The target is UPF0145 protein ERX55_09280 from Staphylococcaceae.

Target sequence, possibly a single domain of the protein: MNREDVLVVTTESIANHEVVKTIGEVFGITVQSRDMFTDFGAGIRNMFGGEVKSYTTMLENARIEAVDRMQDNALAKGANAVLAVRFDSNMSTEGTSSVVAYGTAVVIQPKA

Starting antibody Fv, with heavy and light chains each numbered sequentially: VH: QVQLQQSGPDVVRPGVSVKISCKGSGYTSRHPFMHWVKQSHAKSLEWIGVISLISGGTKYNQKFKGKAAITVDKSSSTAYLELARLTSEDSAIYYCASSLNPGSMDYWGQGTSVTVSS VL: DIVLTQSPATLSVTPGDSVSLSCRASQTVSILLHWYQQKSHESPRLLIKYATTLESGIPSRFSGSGSGTDFTLSINSVETEDFGMYFCQQGKSNPLTFGAGTKLELK

A model of the two together, with the target as the first chain:
């Protein structure tokens, strides 16, 4: 079973499935450097397009990595799904941003 | 699973250019950044730069500007490192490494040896 | 450029020993400090990301600690497969930089 096989939902249930084991909370955490995500220096710098696009890309990649790490942690605990997934984000004064994905790791099976 | 396949070793004369390739396979769409790293003098690691496989935008270590050019062929998920005007100082193993976060190097290619000899 | 100073340069140990490798940054890198292992004739391999987060598939005898400027990689009960080079790398500022490495070798 691979990371991508761990089902991730923001709801408390999954259609046509039942929870057979609740394992507990699981987290995925990522930290991003604004310096490394801001406008790559070889291109044209532009306040509207370059800066905004770089920040959006940073947040999208942070979300992806946080979910990937959460799925790995869930899989390590024997889960095949994570329910009620939520995200929390913070910006530090040191030029970093963090994203945490969290939810409830469970084992599900199709309903008969 | 992400795998990075680099082009084979090169032995070249001083003053010539060389172009190294790095092709991703597996689920490479989730790792949009490709780094190049030089390992010389047995162990020393130097970061050359990084390219977005999505946009083609780059960041370089200033030390390698004018020496190295990083490019991408987006249709094949292949990144390239071109080294210009080679000298014996450029003899090294060159690695590509992919990442989701451009500040780290999550998966590494097997390395490409470049030897500059007269 | 942020300079990463690794110490010691070489650690000679017997399997079963517990060791700590130091990495000190010339300025704060927050927790954007990553550790790599490179065995003889192999590519580097990411061990620890964000100073403390163990990568998938890495044995639990490896751990990382620290933030800011002082960082430690610990190996509890070294195994023969652990011998090789260990590098720290900061991911906070361009250019990304590596330490010179610590060689872990059989005593």
């Amino acid at each position: 079973m691979n990371r991508e096989d761990v089902l991730v939902v923001t709801t408390e249930s999954i259609a046509n499935h039942e929870v057979v084991k609740t394992i507990g909370e699981v987290f995925g955490i990522t930290v991003q450097s604004r310096d490394m995500f801001t406008d790559f220096g070889a291109g044209i710098r532009n306040m509207f397009g370059g800066e905004v696009k770089s920040y959006t890309t940073m947040l999208e990649n942070a979300r992806i990595e946080a979910v990937d790490r959460m799925q790995d942690n869930a899989l390590a605990k024997g889960a095949n799904a994570v329910l009620a997934v939520r995200f929390d984000s913070n910006m530090s004064t040191e030029g970093t941003s963090s994203v945490v994905a969290y939810g409830t790791a469970v084992v599900i099976q199709p309903k008969a | 699973q992400v795998q990075l396949q680099q082009s084979g070793p090169d032995v070249v004369r001083p003053g010539v250019s060389v172009k190294i390739s790095c092709k991703g396979s597996g689920y490479t769409s989730r790792h949009p950044f490709m780094h190049w790293v030089k390992q010389s003098h047995a162990k020393s690691l130097e970061w050359i730069g990084v390219i977005s496989l999505i946009s083609g935008g780059t960041k370089y270590n200033q030390k390698f500007k004018g020496k190295a050019a990083i490019t991408v062929d987006k249709s094949s998920s292949t990144a390239y490192l071109e080294l210009a005007r080679l000298t014996s100082e450029d003899s090294a193993i060159y690695y590509c490494a992919s990442s989701l976060n451009p500040g780290s190097m999550d998966y590494w290619g097997q390395g490409t040896s470049v030897t500059v000899s007269s | 450029d942020i300079v990463l100073t690794q110490s010691p340069a070489t650690l000679s140990v017997t399997p079963g020993d517990s060791v700590s490798l130091s990495c000190r940054a010339s300025q704060t890198v927050s927790i954007l400090l990553h550790w790599y292992q490179q065995k003889s004739h192999e590519s580097p391999r990411l061990l620890i990301k964000y100073a403390t987060t163990l990568e998938s598939g890495i044995p639990s005898r490896f751990s990382g600690s620290g933030s800011g400027t002082d960082f430690t990689l610990s190996i509890n009960s070294v195994e023969t497969e652990d011998f090789g080079m260990y590098f720290c790398q900061q991911g906070k500022s361009n250019p990304l930089t590596f330490g010179a490495g610590t060689k872990l070798e059989l005593k």

All structures and binding effects described here are predicted by computation, not measured in experiments.

## Heavy F33Y

Heavy F33Y, in CDR-H1, is predicted to be neutral. The original phenylalanine rests against target Phe37 and Phe40, while tyrosine keeps only Phe40. Heavy Asn101 trades its hydrogen bond with the target Val31 backbone for one with Glu65, and light Tyr50 loses contact with target Thr30. The added hydroxyl seems tolerated, and the starting design stays.

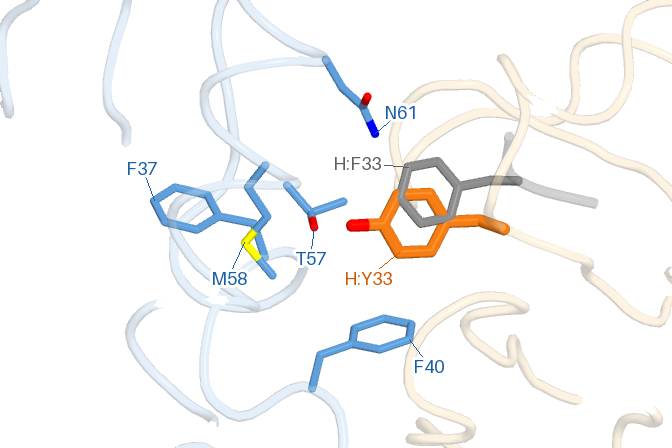
Heavy F33Y is shown near target Phe37, Phe40 and Asn61, with the old side chain gray, the new one orange and target residues blue. Here and below, any dashes link polar atoms that lie close in one sampled model; the description keeps to bonds found in a majority of the models.

## Heavy H31Y

For heavy H31Y, also in CDR-H1, predicted binding is essentially unchanged. Neither histidine nor tyrosine makes a lasting contact with the target, so the larger ring probably has little to act on.

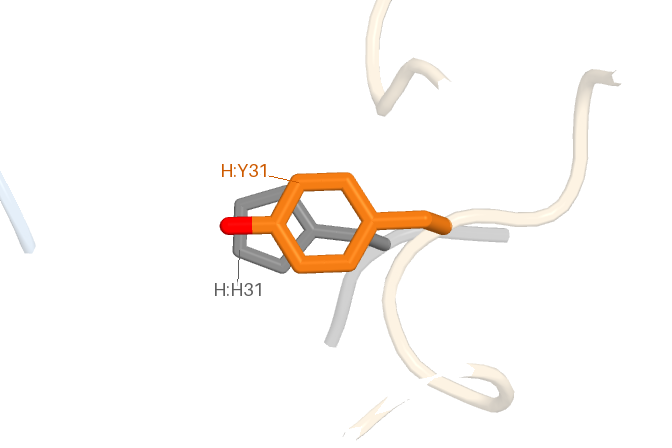
Heavy H31Y is shown with no target residue close enough to draw.

## Heavy H31Y/F33Y with light V29I

Combining heavy H31Y/F33Y with light V29I in CDR-L1 has no appreciable predicted effect. Heavy position 31 and light position 29 lack steady target contacts before and after. Heavy Tyr33 again holds target Phe40 and gives up Phe37, which heavy Asn101 now touches. The hydrogen bond from Asn101 to the target Val31 backbone disappears, as does the contact of light Tyr50 with target Thr30.

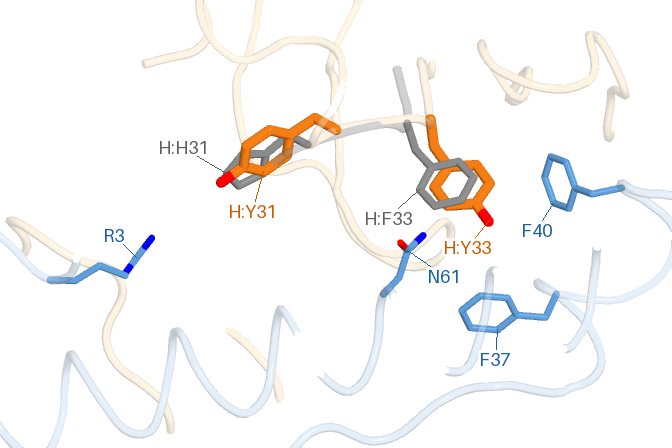
Heavy H31Y/F33Y is shown with target Arg3, Phe37, Phe40 and Asn61.

## Heavy P32E

Heavy P32E, in CDR-H1, brings a large predicted loss. The proline only grazes target Asn61, and the mutant cannot be placed on the target reliably, so its contacts are unknown. Proline may hold the loop in a useful shape, or a new negative charge may be costly beside a helix that carries target Glu65 and Asp68.

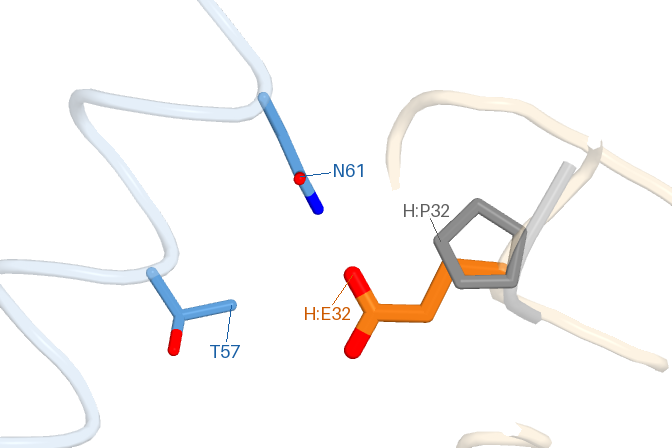
Heavy P32E, superimposed on the earlier design's pose, is shown with target Thr57 and Asn61.

## Heavy P102L

The mutant with heavy P102L, in CDR-H3, is predicted to bind about as well as the starting design. Proline lies against target Met36 and Phe37; leucine keeps Met36 and exchanges Phe37 for Phe40 and Met58. Hydrogen bonds also appear from heavy Lys59 to the target Met36 backbone and from heavy Asn101 to target Glu65. This hydrophobic patch apparently accepts either nonpolar side chain, and proline is retained.

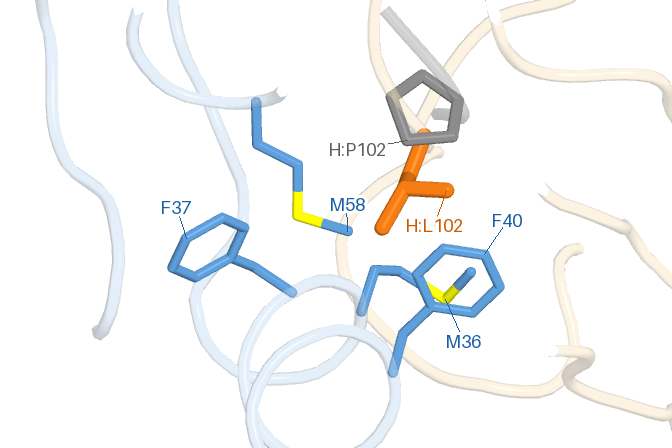
Heavy P102L is shown among target Met36, Phe37, Phe40 and Met58.

## Light T53G

Light T53G, in CDR-L2, is predicted to boost binding. Threonine and glycine both make only glancing contact with target Arg69, so the contacts do not explain the gain. Removing a branched side chain might give the arginine room or let the loop relax. This mutant becomes the best design so far.

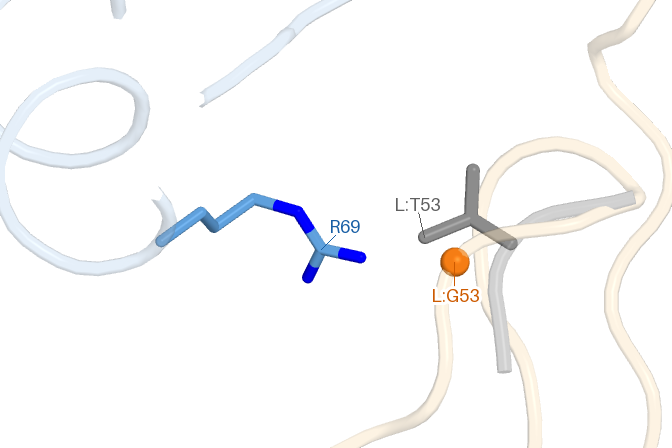
Light T53G is shown beside target Arg69.

## Heavy F33Y alongside light Gly53

With light Gly53 in place, heavy F33Y is again predicted to be neutral. Both rings lie against target Phe40, which suggests that this contact depends on the aromatic ring and is indifferent to the hydroxyl. Phenylalanine stays.

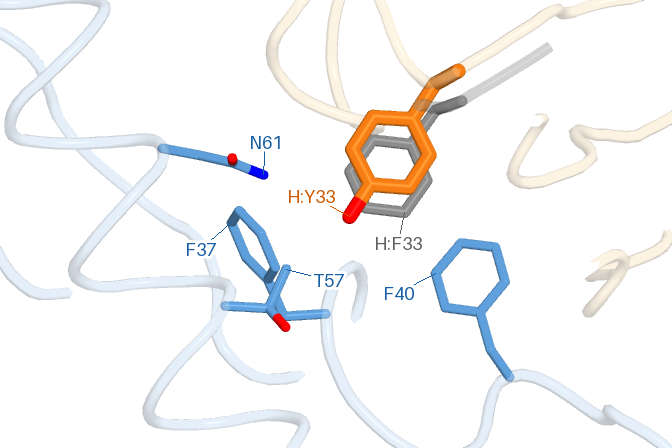
Heavy F33Y is shown with target Phe37, Phe40, Thr57 and Asn61.

## Light T28I

Light T28I, in CDR-L1, yields neither a predicted gain nor a loss. Threonine brushes target Glu94, in a loop, and isoleucine has no consistent partner. That peripheral contact appears to matter little.

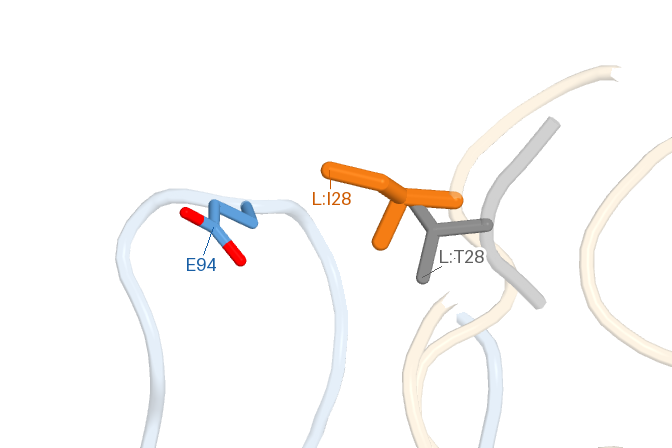
Light T28I is shown near target Glu94.

## Light K92R

The predicted effect of light K92R, in CDR-L3, is negligible. Lysine and arginine both bond to target Ser33 through their own backbone, and both form a hydrogen bond with the backbone of target Glu94. Either long, basic side chain seems able to do this job, and lysine is kept.

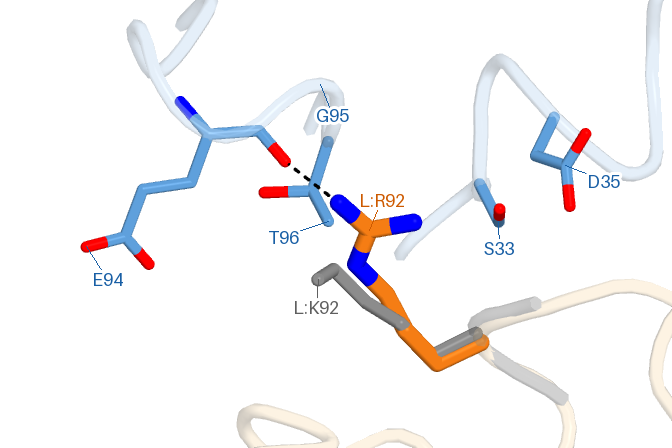
Light K92R is shown with target Ser33, Asp35, Glu94 and Thr96.

## Light K49D

Light K49D, in the framework just before CDR-L2, is predicted to be strongly deleterious. Lysine forms a salt bridge with target Glu65 and lies along target Arg69 despite their shared charge. Aspartate reverses the arrangement, pairing with Arg69 while placing a negative charge near Glu65.

Light Glu55 also loses its own salt bridge with Arg69, and light Tyr50 leaves target Thr30. New contacts from heavy Asn101 to target Gln32 and Phe37, and from Tyr50 to the target Val31 backbone, do not compensate. The likely lesson is that Arg69 already has a partner, so a second acid merely displaces it while costing Glu65 its counter-charge.

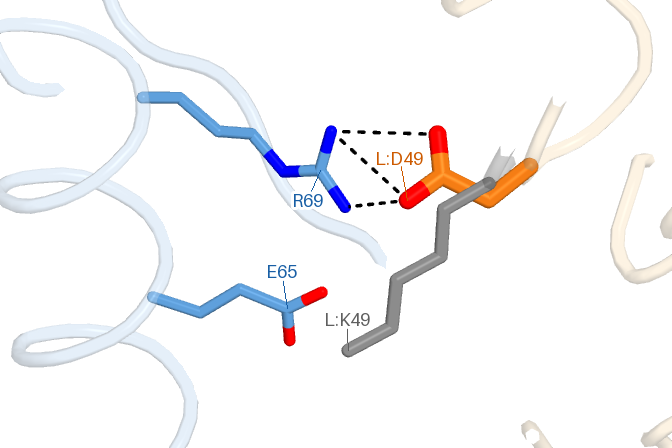
Light K49D is shown with target Glu65 and Arg69.

## Light Y50H

Light Y50H, in CDR-L2, is predicted to diminish binding. In the best design so far, tyrosine spans target Thr30 and Val31 on a strand and Glu65 and Arg69 on a helix, and it hydrogen-bonds to Glu65. Histidine keeps Thr30 and bonds to the Val31 backbone but loses the helix. Its smaller ring is probably too short to bridge the two elements.

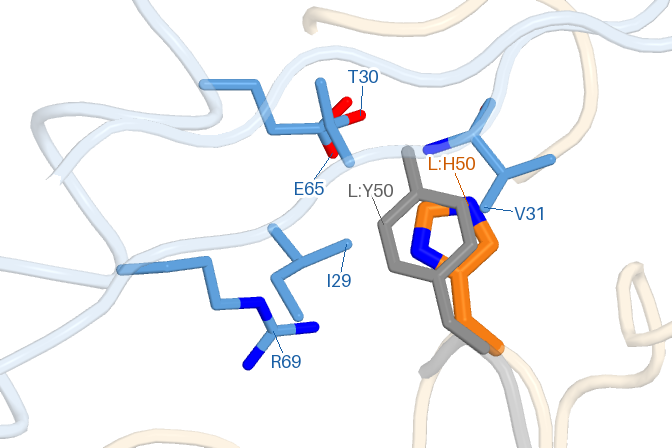
Light Y50H is shown with target Thr30, Val31, Glu65 and Arg69.

## Light G53Y

With light G53Y, the predicted effect is negative. Glycine is in marginal contact with target Arg69, and the much larger tyrosine only skims Arg69 and Ile29. Light Tyr50 gains a hydrogen bond to the target Val31 backbone, so lost contacts do not account for the result. Since glycine also outperforms threonine, this position may favor minimal bulk or a flexible backbone.

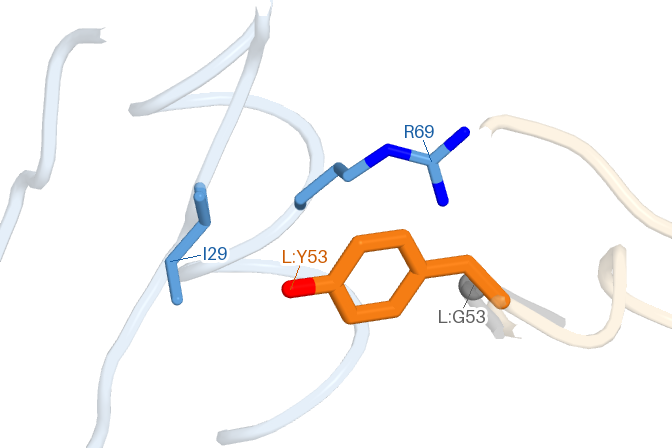
Light G53Y is shown near target Ile29 and Arg69.

## Heavy L100T with light Y50F/G53V

The mutant combining heavy L100T in CDR-H3 with light Y50F/G53V is predicted to bind worse. Heavy Leu100 covers target Asn61 and Glu65; threonine adds a hydrogen bond to Glu65 but abandons Asn61. Light Phe50 keeps target Thr30 and Val31, but it lacks the hydroxyl that bonds to Glu65 and no longer lies against Glu65 or Arg69. Light Val53, like glycine, only grazes Arg69. Both light substitutions echo earlier losses at these positions, though no one of the three can be singled out.

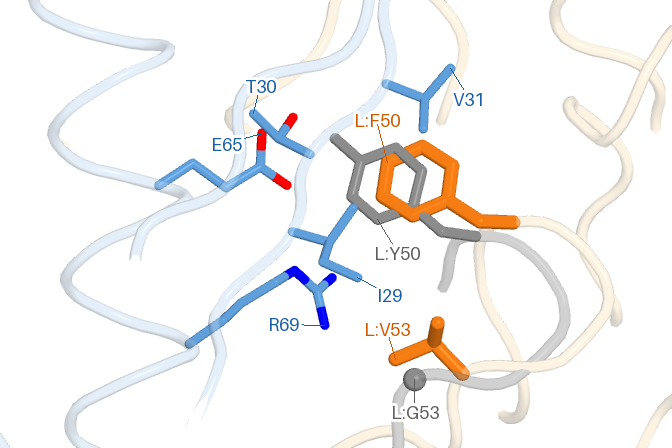
Light Y50F/G53V is shown with target Thr30, Val31, Glu65 and Arg69.

## Heavy H31Y/F33Y with light I31L

Heavy H31Y/F33Y together with light I31L in CDR-L1 gives a predicted gain. Heavy Tyr31 just reaches target Arg3, where histidine had no steady contact. Heavy Tyr33 meets both target Phe37 and Phe40, extending the aromatic contact beyond Phe40 alone. Light Leu31 sits against target Val31, as isoleucine did.

The heavy substitutions were neutral in earlier mutants, but I31L is never tested alone, so the gain belongs to the combination. All three are carried forward in what is now the best design so far.

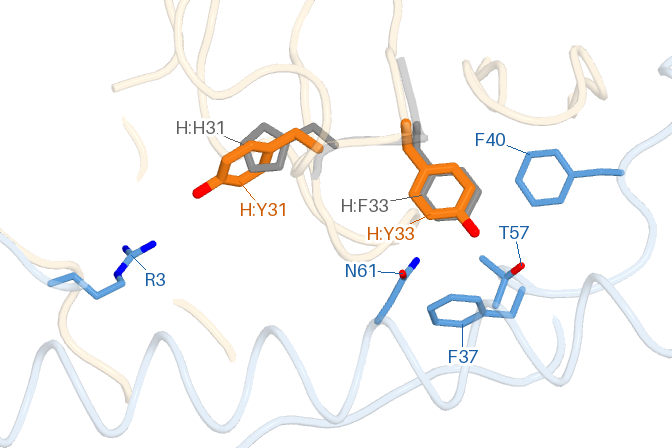
Heavy H31Y/F33Y is shown with target Arg3, Phe37, Phe40 and Asn61.

## Light V29I

On this background, light V29I leaves predicted binding about the same. Neither side chain engages the target. Heavy Pro102 picks up target Phe40, and the light Gly53 backbone bonds to target Arg69, but these indirect changes bring no evident benefit. Valine stays.

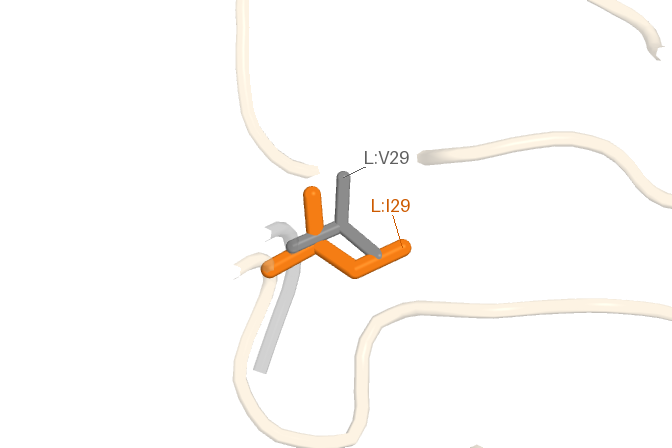
Light V29I is shown with no target residue within drawing range.

## Heavy S55G

Heavy S55G, in CDR-H2, is predicted to be neutral. Serine lightly touches target Gly43 and Ile44 in a loop, and glycine lets go of both, suggesting that these contacts are dispensable. Here too, heavy Pro102 gains target Phe40 and the light Gly53 backbone bonds to target Arg69. The substitution is not kept.

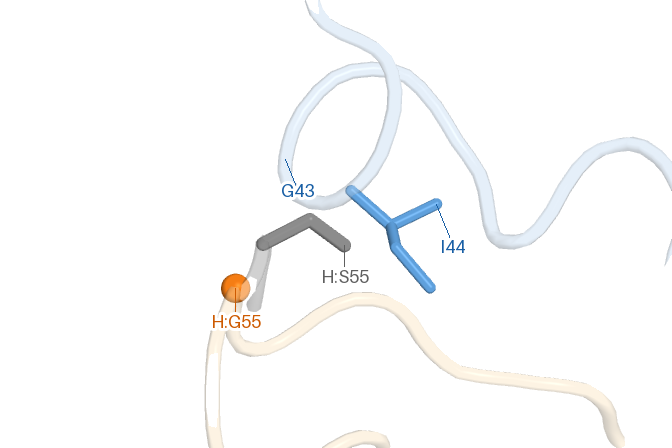
Heavy S55G is shown near target Gly43 and Ile44.

## Heavy Y33F/V50T/G56T

Heavy Y33F/V50T/G56T, which restores phenylalanine in CDR-H1 and puts two threonines in CDR-H2, produces a predicted loss. Phe33 keeps target Phe40 but exchanges Phe37 for Met58. Thr50 touches Phe40 as valine did, though with a more polar side chain, and position 56 has no steady contact either way.

Nearby, heavy Trp47 loses target Met36, and the backbone hydrogen bond between heavy Thr58 and target Gly41 breaks. Heavy Lys59 moves from the target Asp35 backbone to a salt bridge with Asp39, and heavy Asn101 gains a bond to target Glu65. A disturbed fit around the target's Phe40 loop plausibly outweighs the new polar contacts, but which substitution causes it is unresolved.

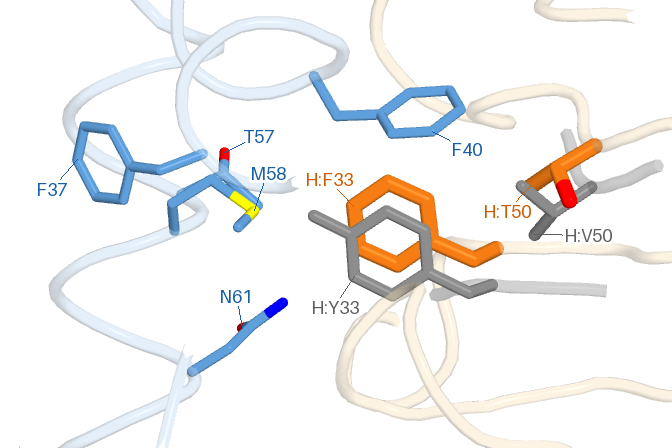
Heavy Y33F/V50T is shown with target Phe37, Phe40, Met58 and Asn61.

## Heavy G57A

Heavy G57A, in CDR-H2, makes little predicted difference. Glycine skirts the target loop from Phe40 to Gly43, while alanine's methyl settles against Phe40. Heavy Ser52 also gains Phe40, but heavy Tyr33 loses target Phe37. These changes may offset each other, and glycine is retained.

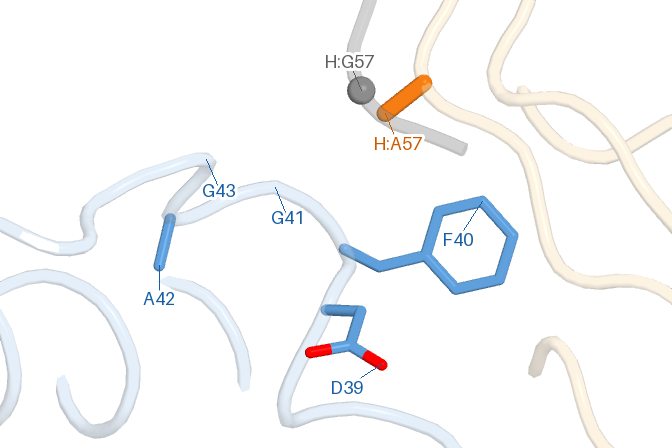
Heavy G57A is shown beside the target loop from Asp39 to Gly43.

## The final design and what the target favors

The best design overall carries heavy H31Y/F33Y and light I31L/T53G. It is predicted to bind far better than the starting design, with a confidently modelled interface.

Final sequence: VH: QVQLQQSGPDVVRPGVSVKISCKGSGYTSRYPYMHWVKQSHAKSLEWIGVISLISGGTKYNQKFKGKAAITVDKSSSTAYLELARLTSEDSAIYYCASSLNPGSMDYWGQGTSVTVSS VL: DIVLTQSPATLSVTPGDSVSLSCRASQTVSLLLHWYQQKSHESPRLLIKYATGLESGIPSRFSGSGSGTDFTLSINSVETEDFGMYFCQQGKSNPLTFGAGTKLELK

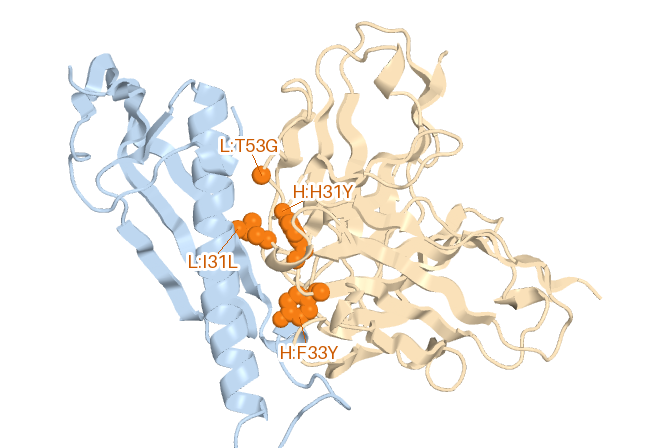
The whole final complex is shown with the target pale blue, the binder pale orange and the side chains that differ from the start as orange spheres.

The predictions favor a nonpolar surface against target Met36, Phe37 and Phe40, supplied by heavy Tyr33, Trp47, Val50 and Pro102 and light Leu96. Either phenylalanine or tyrosine serves at heavy 33, and either proline or leucine at heavy 102. Heavy Thr58 and Lys59 secure the surrounding target backbone with hydrogen bonds. Along the target strand, light Leu31 and Leu32 cover Val31, heavy Asn101 bonds to its backbone, and the backbone of light Lys92 bonds to Ser33.

The target helix bearing Glu65 and Arg69 gives the clearest preferences. The predictions favor a positive side chain at light 49 for Glu65, tyrosine at light 50 to span strand and helix, and glycine at light 53. Light Glu55 pairs with Arg69, heavy Arg30 pairs with target Asp68, and heavy Leu100 covers target Asn61, Ile64 and Glu65, although none of these three is varied alone.

The predictions weigh most heavily against an acid at light 49 and against replacing heavy Pro32 with glutamate. They also disfavor a smaller ring at light 50 and bulk at light 53, and they suggest caution with the paired threonines at heavy 50 and 56. The single substitutions tried at light 28, 29 and 92 and heavy 55 and 57 are tolerated but offer no predicted gain.